User: The target is a DUF4873 domain-containing protein from Nocardia, possibly just one domain of it, and the binder is a nanobody.

Target sequence: MRRHGRPKPHHFDITVAADRHPDHDYTGPAVLDLPGAEYSVLATLTGHLDPIDGRYHWYGRLDPTETTTLPEPTRASAFLVLPGREPAAAHLTERDPWGNLRVTGIGTPPFALEA

Starting nanobody: QVKLEESGGGLVQAGGSLRLSCAASERNPDTSYEAWFRQAPGAEREFVAVIIRDSGRTYYADSVKGRFTISRDNAKVTVYLQMNNLKREDTAVYFCAVALASDDFRDASDYDYWGQGTQVTVSS

Modelled complex:
Amino acid sequence: MRRHGRPKPHHFDITVAADRHPDHDYTGPAVLDLPGAEYSVLATLTGHLDPIDGRYHWYGRLDPTETTTLPEPTRASAFLVLPGREPAAAHLTERDPWGNLRVTGIGTPPFALEA
Amino acid sequence: QVKLEESGGGLVQAGGSLRLSCAASERNPDTSYEAWFRQAPGAEREFVAVIIRDSGRTYYADSVKGRFTISRDNAKVTVYLQMNNLKREDTAVYFCAVALASDDFRDASDYDYWGQGTQVTVSS
Repeated sequence: MRRHGRPKPHHFDITVAADRHPDHDYTGPAVLDLPGAEYSVLATLTGHLDPIDGRYHWYGRLDPTETTTLPEPTRASAFLVLPGREPAAAHLTERDPWGNLRVTGIGTPPFALEA
Repeated sequence: QVKLEESGGGLVQAGGSLRLSCAASERNPDTSYEAWFRQAPGAEREFVAVIIRDSGRTYYADSVKGRFTISRDNAKVTVYLQMNNLKREDTAVYFCAVALASDDFRDASDYDYWGQGTQVTVSS
């Protein structure tokens, strides 16, 4: 598990050159699957292996794309699917002032684990 | 207490088909996942397929995609696994399982209720 002491930005780094930090494991397109609906999003995700439960915990932010407004968080089953990868069960927790959704999960993350 | 009972296993030739059933003793409204796992001799139990309770969406292990179909009959409280184009590597004991948690449907440790298993043997 990599650690770093740099502060993380509170918003997605939409100007890839403006505030890049090596603190994200994935930034890119994804699909948020909800019952009866799917949403194209820009996902910014990271995670860690939790030493207490021995499981991987992942989390981040889902930004709407050009024409998409994201729904309010629900308790419905949600899944996050990255291009060419298996879906991961996701929990939507809150919506920030910019209309982005906060997301968490436990277990196999939707992104590849890398050094 | 939910009890799960698998049926439909047996001996089948490679290329053949089987349909497994998993009957539940009662409905559990807190169910999140209904799934099939399998275990070959000397191997760990591995994920095969899941159906998500509130959406009906299904997901499959790569090794069975396009060949297996999970489905549910809510009236009978029964989950099925239709297995087509069976291969020798599909030989295993098949277990149905139910999870109340909604963390990782591929992780057997997230499942709360398990059947006793039904043997599927695929002959060459």

How does this design sit on the target?

Model: All structures and binding outcomes here are computed, not measured. Numbering runs sequentially along each chain, without an antibody scheme.

The nanobody mainly uses CDR2 and CDR3 to cover a patch of strands and loops. In CDR2, Ile52 and Tyr59 rest on target Phe79, Asp54 hydrogen-bonds to target Ser77, and Arg57 reaches target Asp33 and Leu34. In CDR3, Phe105 also meets target Phe79, Asp104 hydrogen-bonds to target Thr108, and Asp107 and Asp110 form salt bridges with target Arg55. The binder's Arg106 and framework Lys65 pair with target Glu86.

User: What does Asp54→Gln/Ser102→Gly/Asp107→Leu do to the binder?

Model: Predicted binding is greatly reduced, with no reliable pose. Asp54 hydrogen-bonds to target Ser77, while Ser102 only grazes the surface. Leucine cannot replace Asp107's salt bridge to target Arg55, so lost polar pairing is a plausible cause.

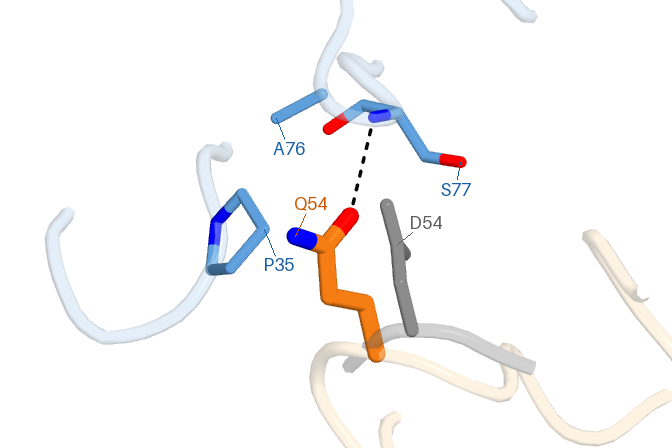
Asp54→Gln near target Pro35, Ala76 and Ser77, with the old side chain gray, the new one orange and target residues blue. Only one of the repeated predictions is pictured each time, with dashes for its possible hydrogen bonds; the text follows the consensus of the predictions, so the two can differ.

User: And Tyr33→Leu/Asp54→Glu/Arg57→His?

Model: Computed binding falls far below the start, and the placement becomes uncertain. Tyr33 has little contact to lose. Glutamate keeps Asp54's charge but may overreach target Ser77, and histidine may be too short for Arg57's hydrogen bond to the target's Leu34 backbone.

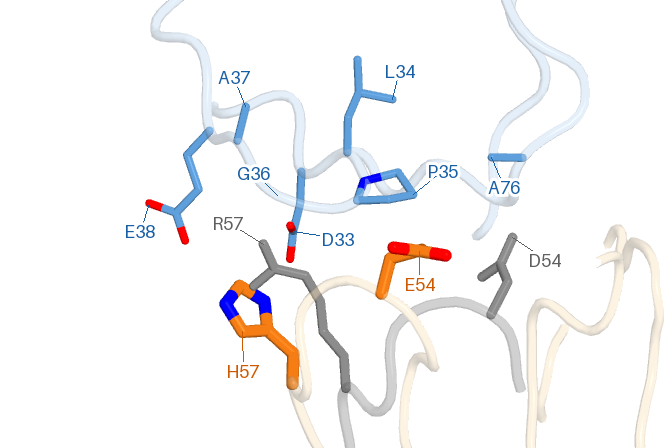
Arg57→His/Asp54→Glu beside target Asp33, Leu34, Pro35 and Ala76.

User: What about Tyr33→Leu/Asp103→Ser?

Model: The pair is predicted to be highly damaging. Tyr33 brushes target Phe79 and Ala89, and Asp103 leans on target Ile106. Smaller side chains may leave gaps, but the variant has no dependable pose to confirm that.

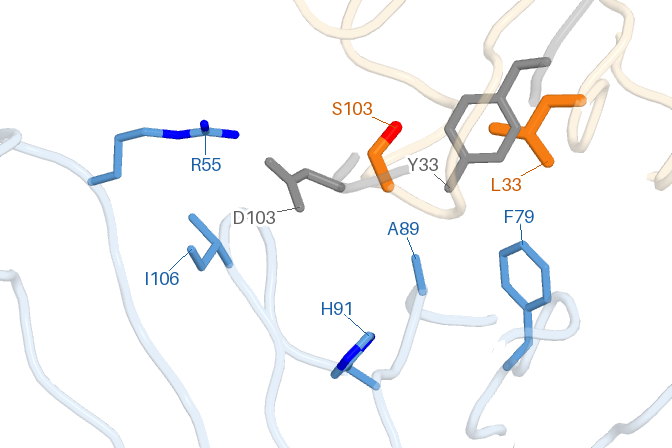
Asp103→Ser/Tyr33→Leu among target Arg55, Phe79, Ala89, His91 and Ile106.

User: How does Arg106→Ile/Asp107→Ser fare?

Model: It is predicted to diminish binding sharply, leaving no settled pose. Neutral side chains cannot make the original salt bridges, Arg106 to target Glu86 and Asp107 to target Arg55, which probably matters on so charged a surface.

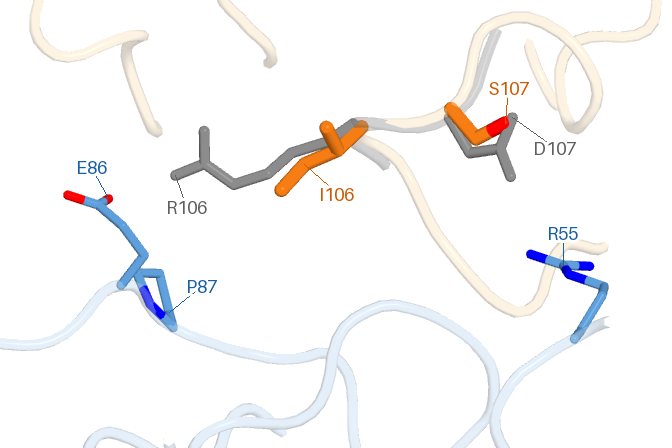
Arg106→Ile/Asp107→Ser laid onto the earlier pose, near target Arg55, Glu86 and Pro87.

User: What happens with Ile52→Leu/Arg106→Ala?

Model: Computed binding drops steeply, and the complex cannot be placed reliably. Leucine branches differently from Ile52 and may fit target Phe79 less well, while alanine gives up the salt bridge to target Glu86. Either could be responsible.

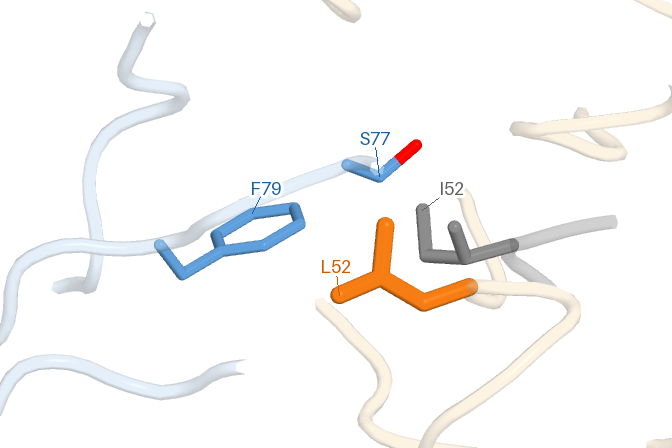
Ile52→Leu next to target Ser77 and Phe79.

User: And Ser102→Thr/Asp104→Ser/Arg106→Ser?

Model: This trial is predicted to be strongly deleterious, with no trustworthy pose. Ser102 makes little contact, but Asp104 lies against target Gly107 and hydrogen-bonds to both backbone and side chain of target Thr108. Serine may fall short there, and it cannot replace Arg106's charge.

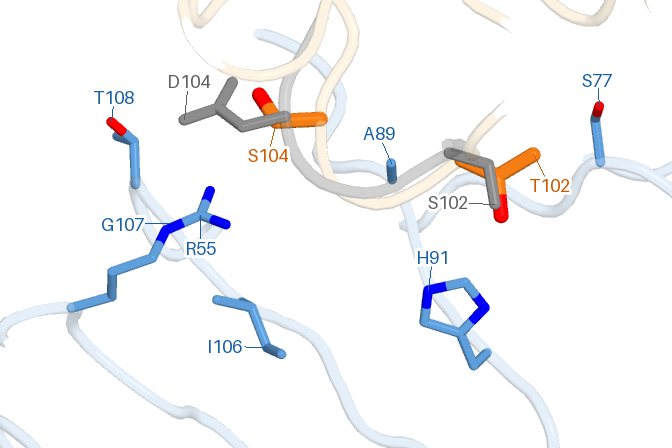
Asp104→Ser/Ser102→Thr near target Ala89, His91, Gly107 and Thr108.

User: What comes of Tyr59→Leu/Phe105→Trp?

Model: Predicted binding is improved, and this becomes the current lead. Both positions let go of target Phe79. Leu59 stays against target Pro87, and Trp105 hydrogen-bonds to that proline's backbone. The binder's Arg57 also shifts onto the proline, losing its earlier contacts with target Asp33 and Leu34. Tryptophan has a ring NH that phenylalanine lacks, which may explain the gain, though neither mutation is tested alone.

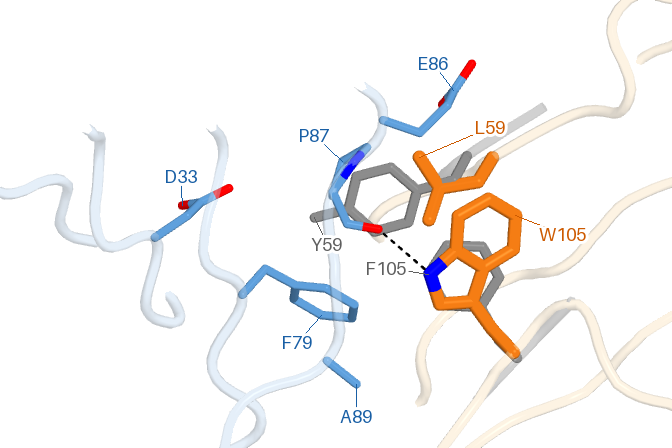
Phe105→Trp/Tyr59→Leu around target Phe79, Glu86, Pro87 and Ala89.

User: On that lead, what does Tyr33→Trp/Asp103→Asn do?

Model: Computed binding goes up, and both mutations are carried forward. Trp33 sits against target Ala89, which tyrosine only skims. In the preceding lead, Asp103 has a salt bridge to target Arg55 and a hydrogen bond to target His91; Asn103 gives these up but stays on target Ile106. The larger ring may outweigh those losses, or the neutral amide may ease the crowding of acids in CDR3.

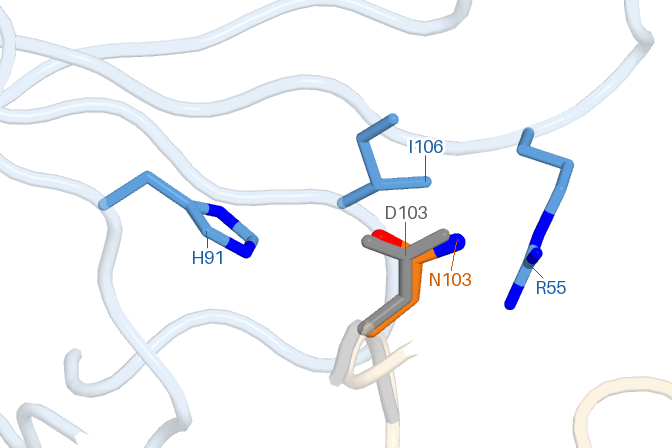
Asp103→Asn beside target Arg55, His91 and Ile106.

User: How about Asp54→Ser/Arg57→Tyr/Arg106→Tyr?

Model: Predicted binding is reduced far below the current lead, with no clear pose. In the lead, Arg57 forms a salt bridge with target Asp33, and Arg106 rests on target Thr108. Tyrosine cannot supply that charge pair, and serine may not reproduce Asp54's bonds to target Ser77.

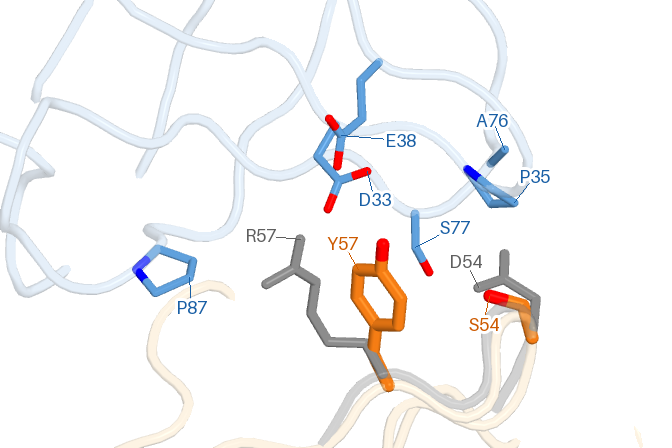
Arg57→Tyr/Asp54→Ser laid onto the earlier pose, near target Asp33, Ser77 and Pro87.

User: And Ser32→Val/Ala101→Ser/Ser109→Arg?

Model: The set is predicted to be advantageous and becomes the current lead. Positions 32 and 101 have no lasting target contact before or after. Arg109, unlike serine, reaches target Arg55 and lies against it despite their like charges. Arginines can stack, particularly with acids nearby, but the contacts do not clearly explain the gain.

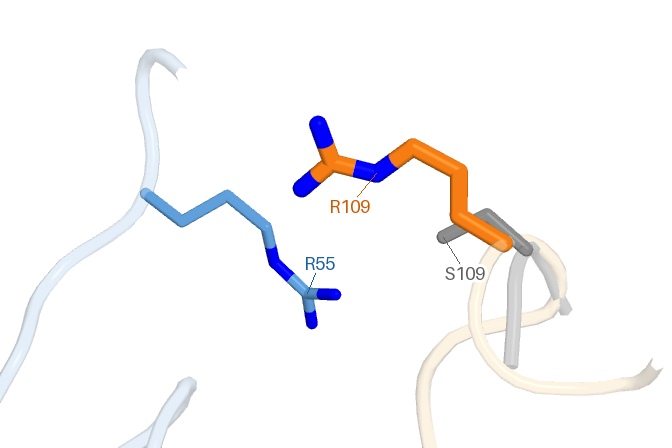
Ser109→Arg alongside target Arg55.

User: What is the effect of Ser55→Trp/Asp107→Asn/Asp110→Gln?

Model: Computed binding goes down a long way, and no pose is convincing. Amides cannot keep the aspartates' salt bridges to target Arg55, possibly leaving the binder's Arg109 facing an unbalanced positive charge. Tryptophan may also crowd target Pro35, where serine fits.

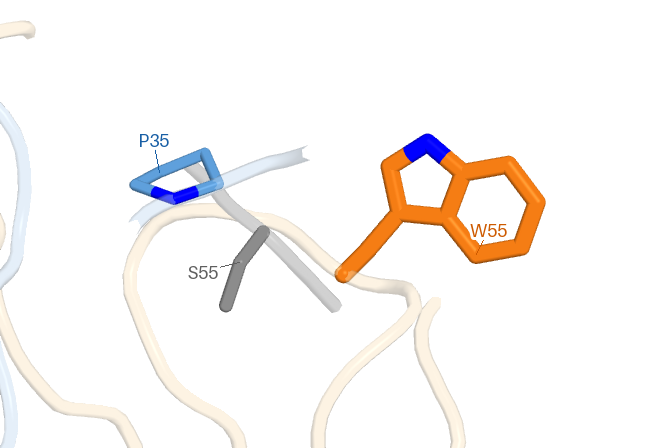
Ser55→Trp laid onto the earlier pose, by target Pro35.

User: What about Asn103→Ser/Arg106→Lys?

Model: It is predicted to be deleterious, though less severely, so the lead stays. Ser103 only brushes target Ile106, where asparagine makes firm contact. Lys106 leaves target Thr108 and pairs with target Glu86, while the binder's Lys65 loses that same partner. The likely result is less packing with no net gain in charge pairing.

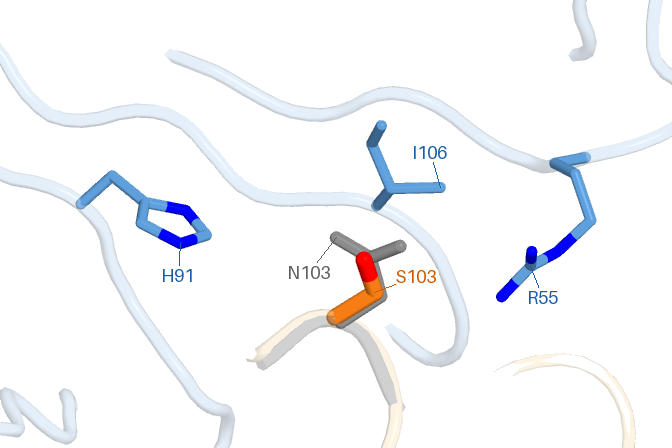
Asn103→Ser near target Arg55, His91 and Ile106.

User: And Asn103→Gly/Asp104→Asn?

Model: This is predicted to diminish binding greatly, with the pose left unresolved. Glycine has no side chain to set against target Ile106 and may loosen the loop. Asparagine swaps an acceptor oxygen for a donor group, which could upset Asp104's bonds to target Thr108.

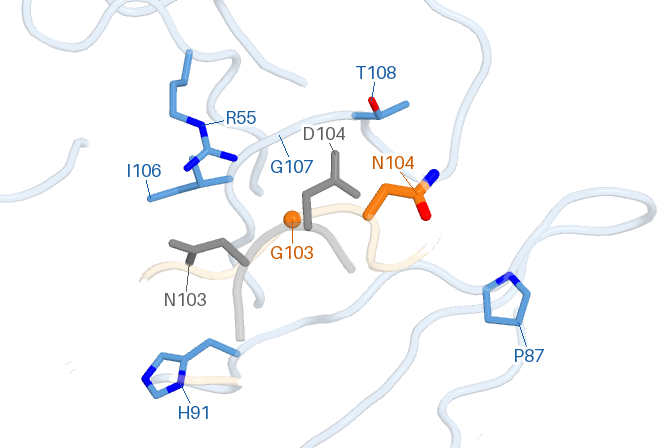
Asp104→Asn/Asn103→Gly facing target Ile106, Gly107 and Thr108.

User: How does Arg57→Lys/Asp104→Tyr turn out?

Model: The pair is predicted to be very damaging. Lys57 keeps the salt bridge to target Asp33, but it and the binder's Leu59 lose target Pro87. Tyr104 covers target Gly107 and Thr108 without aspartate's hydrogen bonds, and the binder's Arg106 takes target Glu86 over from Lys65. Bulk seems a poor substitute for those bonds.

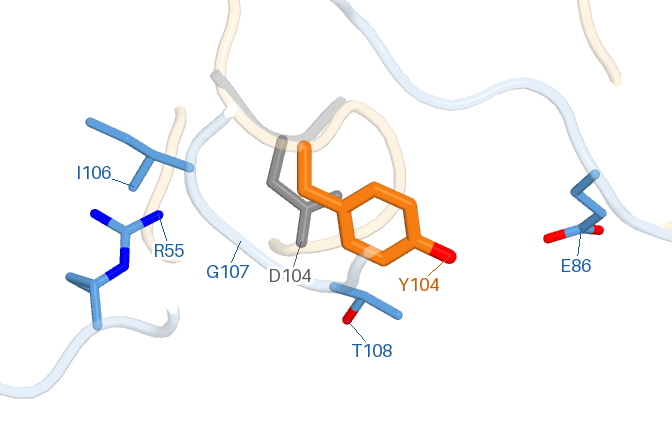
Asp104→Tyr against target Ile106, Gly107 and Thr108.

User: What does Ser55→Gln/Asp110→Leu give?

Model: Predicted binding is much reduced, and no credible pose emerges. Leucine cannot form Asp110's salt bridge to target Arg55, and glutamine may be too long for serine's place against target Pro35.

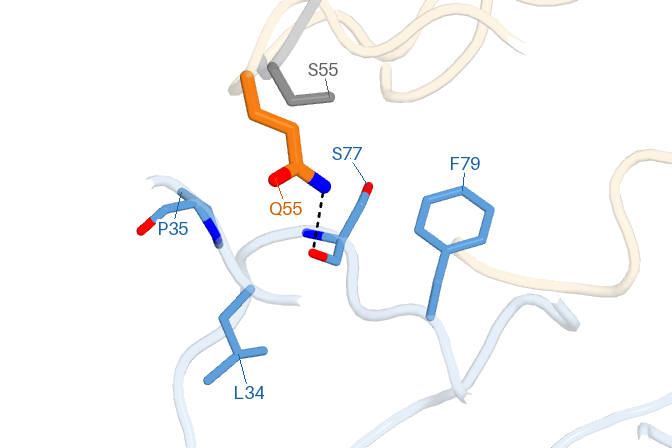
Ser55→Gln near target Leu34, Pro35, Ser77 and Phe79.

User: And Asn103→Tyr/Trp105→Leu?

Model: Computed binding goes down markedly. Tyr103 still meets target Ile106, but Leu105 moves to target Phe79, giving up tryptophan's contact with target Glu86 and its bond to target Pro87. The binder's Arg106 leaves target Thr108 to engage those residues, and Asp107 loses target Arg55. The rearranged loop apparently fits less well.

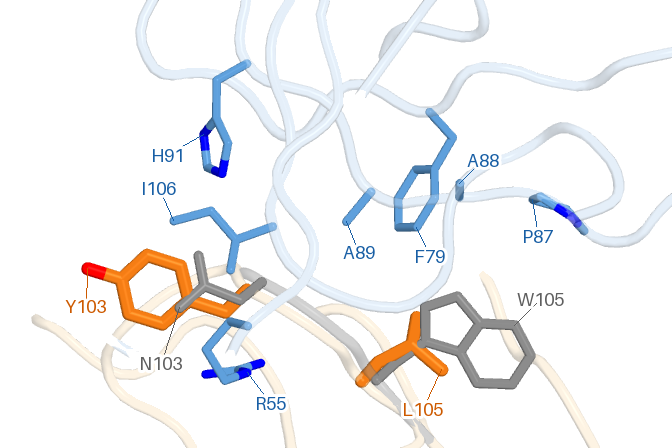
Asn103→Tyr/Trp105→Leu among target Arg55, Phe79, Pro87 and Ile106.

User: What happens with Arg57→Phe/Asp104→Asn?

Model: A large fall in binding is predicted, without a reliable pose. Phenylalanine cannot replace Arg57's salt bridge to target Asp33, and asparagine may again disturb the bonds to target Thr108.

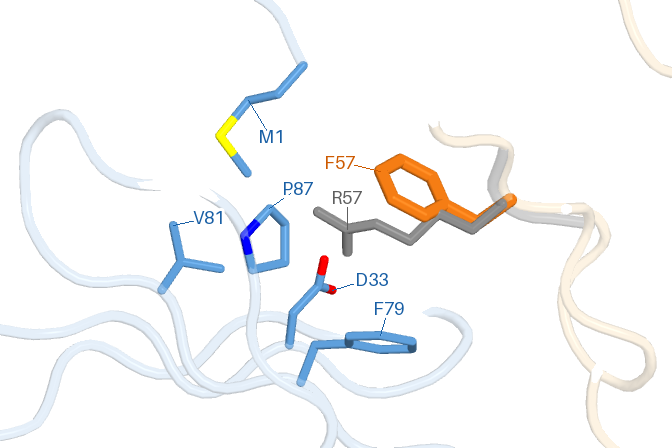
Arg57→Phe laid onto the earlier pose, near target Asp33, Phe79, Val81 and Pro87.

User: What about restoring starting residues with Asn103→Asp/Trp105→Phe?

Model: That is predicted to be strongly deleterious. Asp103 stays on target Ile106, while Phe105 and the binder's Leu59 return to target Phe79. Arg106 leaves target Thr108 and takes over the bond to target Pro87's backbone. As in the other trial replacing Trp105, this suggests tryptophan helps organize the loop, although position 103 changes both times.

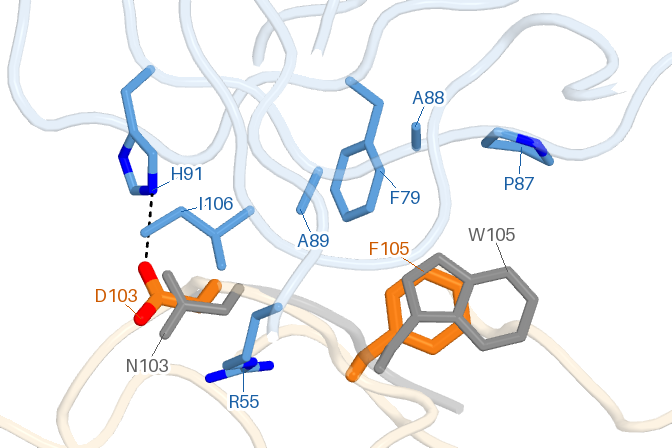
Asn103→Asp/Trp105→Phe among target Phe79, Pro87, His91 and Ile106.

User: And Ser102→Ala/Asp110→Asn?

Model: Predicted binding is sharply reduced, and the placement is uncertain. In the current lead, Ser102 hydrogen-bonds to target His91 through both backbone and side chain. Alanine lacks the hydroxyl, and asparagine lacks Asp110's charge for target Arg55, so both losses may contribute.

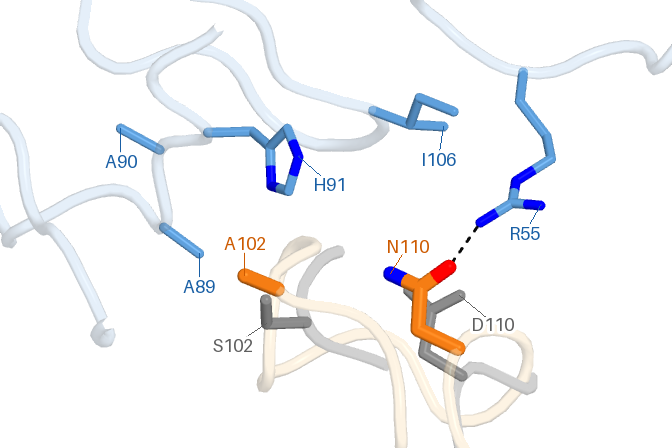
Ser102→Ala/Asp110→Asn near target Arg55, Ala89 and His91.

User: Which design is best overall?

Model: The one carrying Ser32→Val/Tyr33→Trp/Tyr59→Leu/Ala101→Ser/Asp103→Asn/Phe105→Trp/Ser109→Arg. Its predicted binding is far better than the start's, and its modelled interface is confident.

Final sequence: QVKLEESGGGLVQAGGSLRLSCAASERNPDTVWEAWFRQAPGAEREFVAVIIRDSGRTLYADSVKGRFTISRDNAKVTVYLQMNNLKREDTAVYFCAVALSSNDWRDARDYDYWGQGTQVTVSS

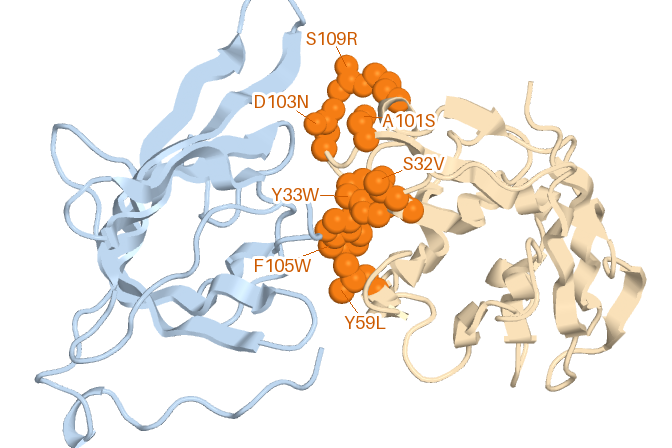
The whole final complex, with the target pale blue, the binder pale orange and side chains that differ from the start as orange spheres.

User: So what does this target want from a binder?

Model: Every trial combines mutations, so individual roles are inferred. The predictions favor aspartates at binder positions 54 and 104 for hydrogen bonds to target Ser77 and Thr108, and at 107 and 110 for salt bridges to target Arg55. They also favor Arg57 opposite target Asp33, Ser102 at target His91, Asn103 on target Ile106 and Arg106 on target Thr108.

For packing, they favor Trp33 on target Ala89, Ile52 on target Phe79, a small Ser55 by target Pro35, and Leu59 and Trp105 at the target's Glu86–Pro87 loop, where tryptophan also donates a hydrogen bond. Arg109 beside target Arg55 is compatible with better predicted binding when the neighboring acids are present.

They argue against neutralizing or lengthening those key aspartates, enlarging position 55, shrinking positions 33, 103 or 105, and replacing Arg57 or Arg106, even with lysine.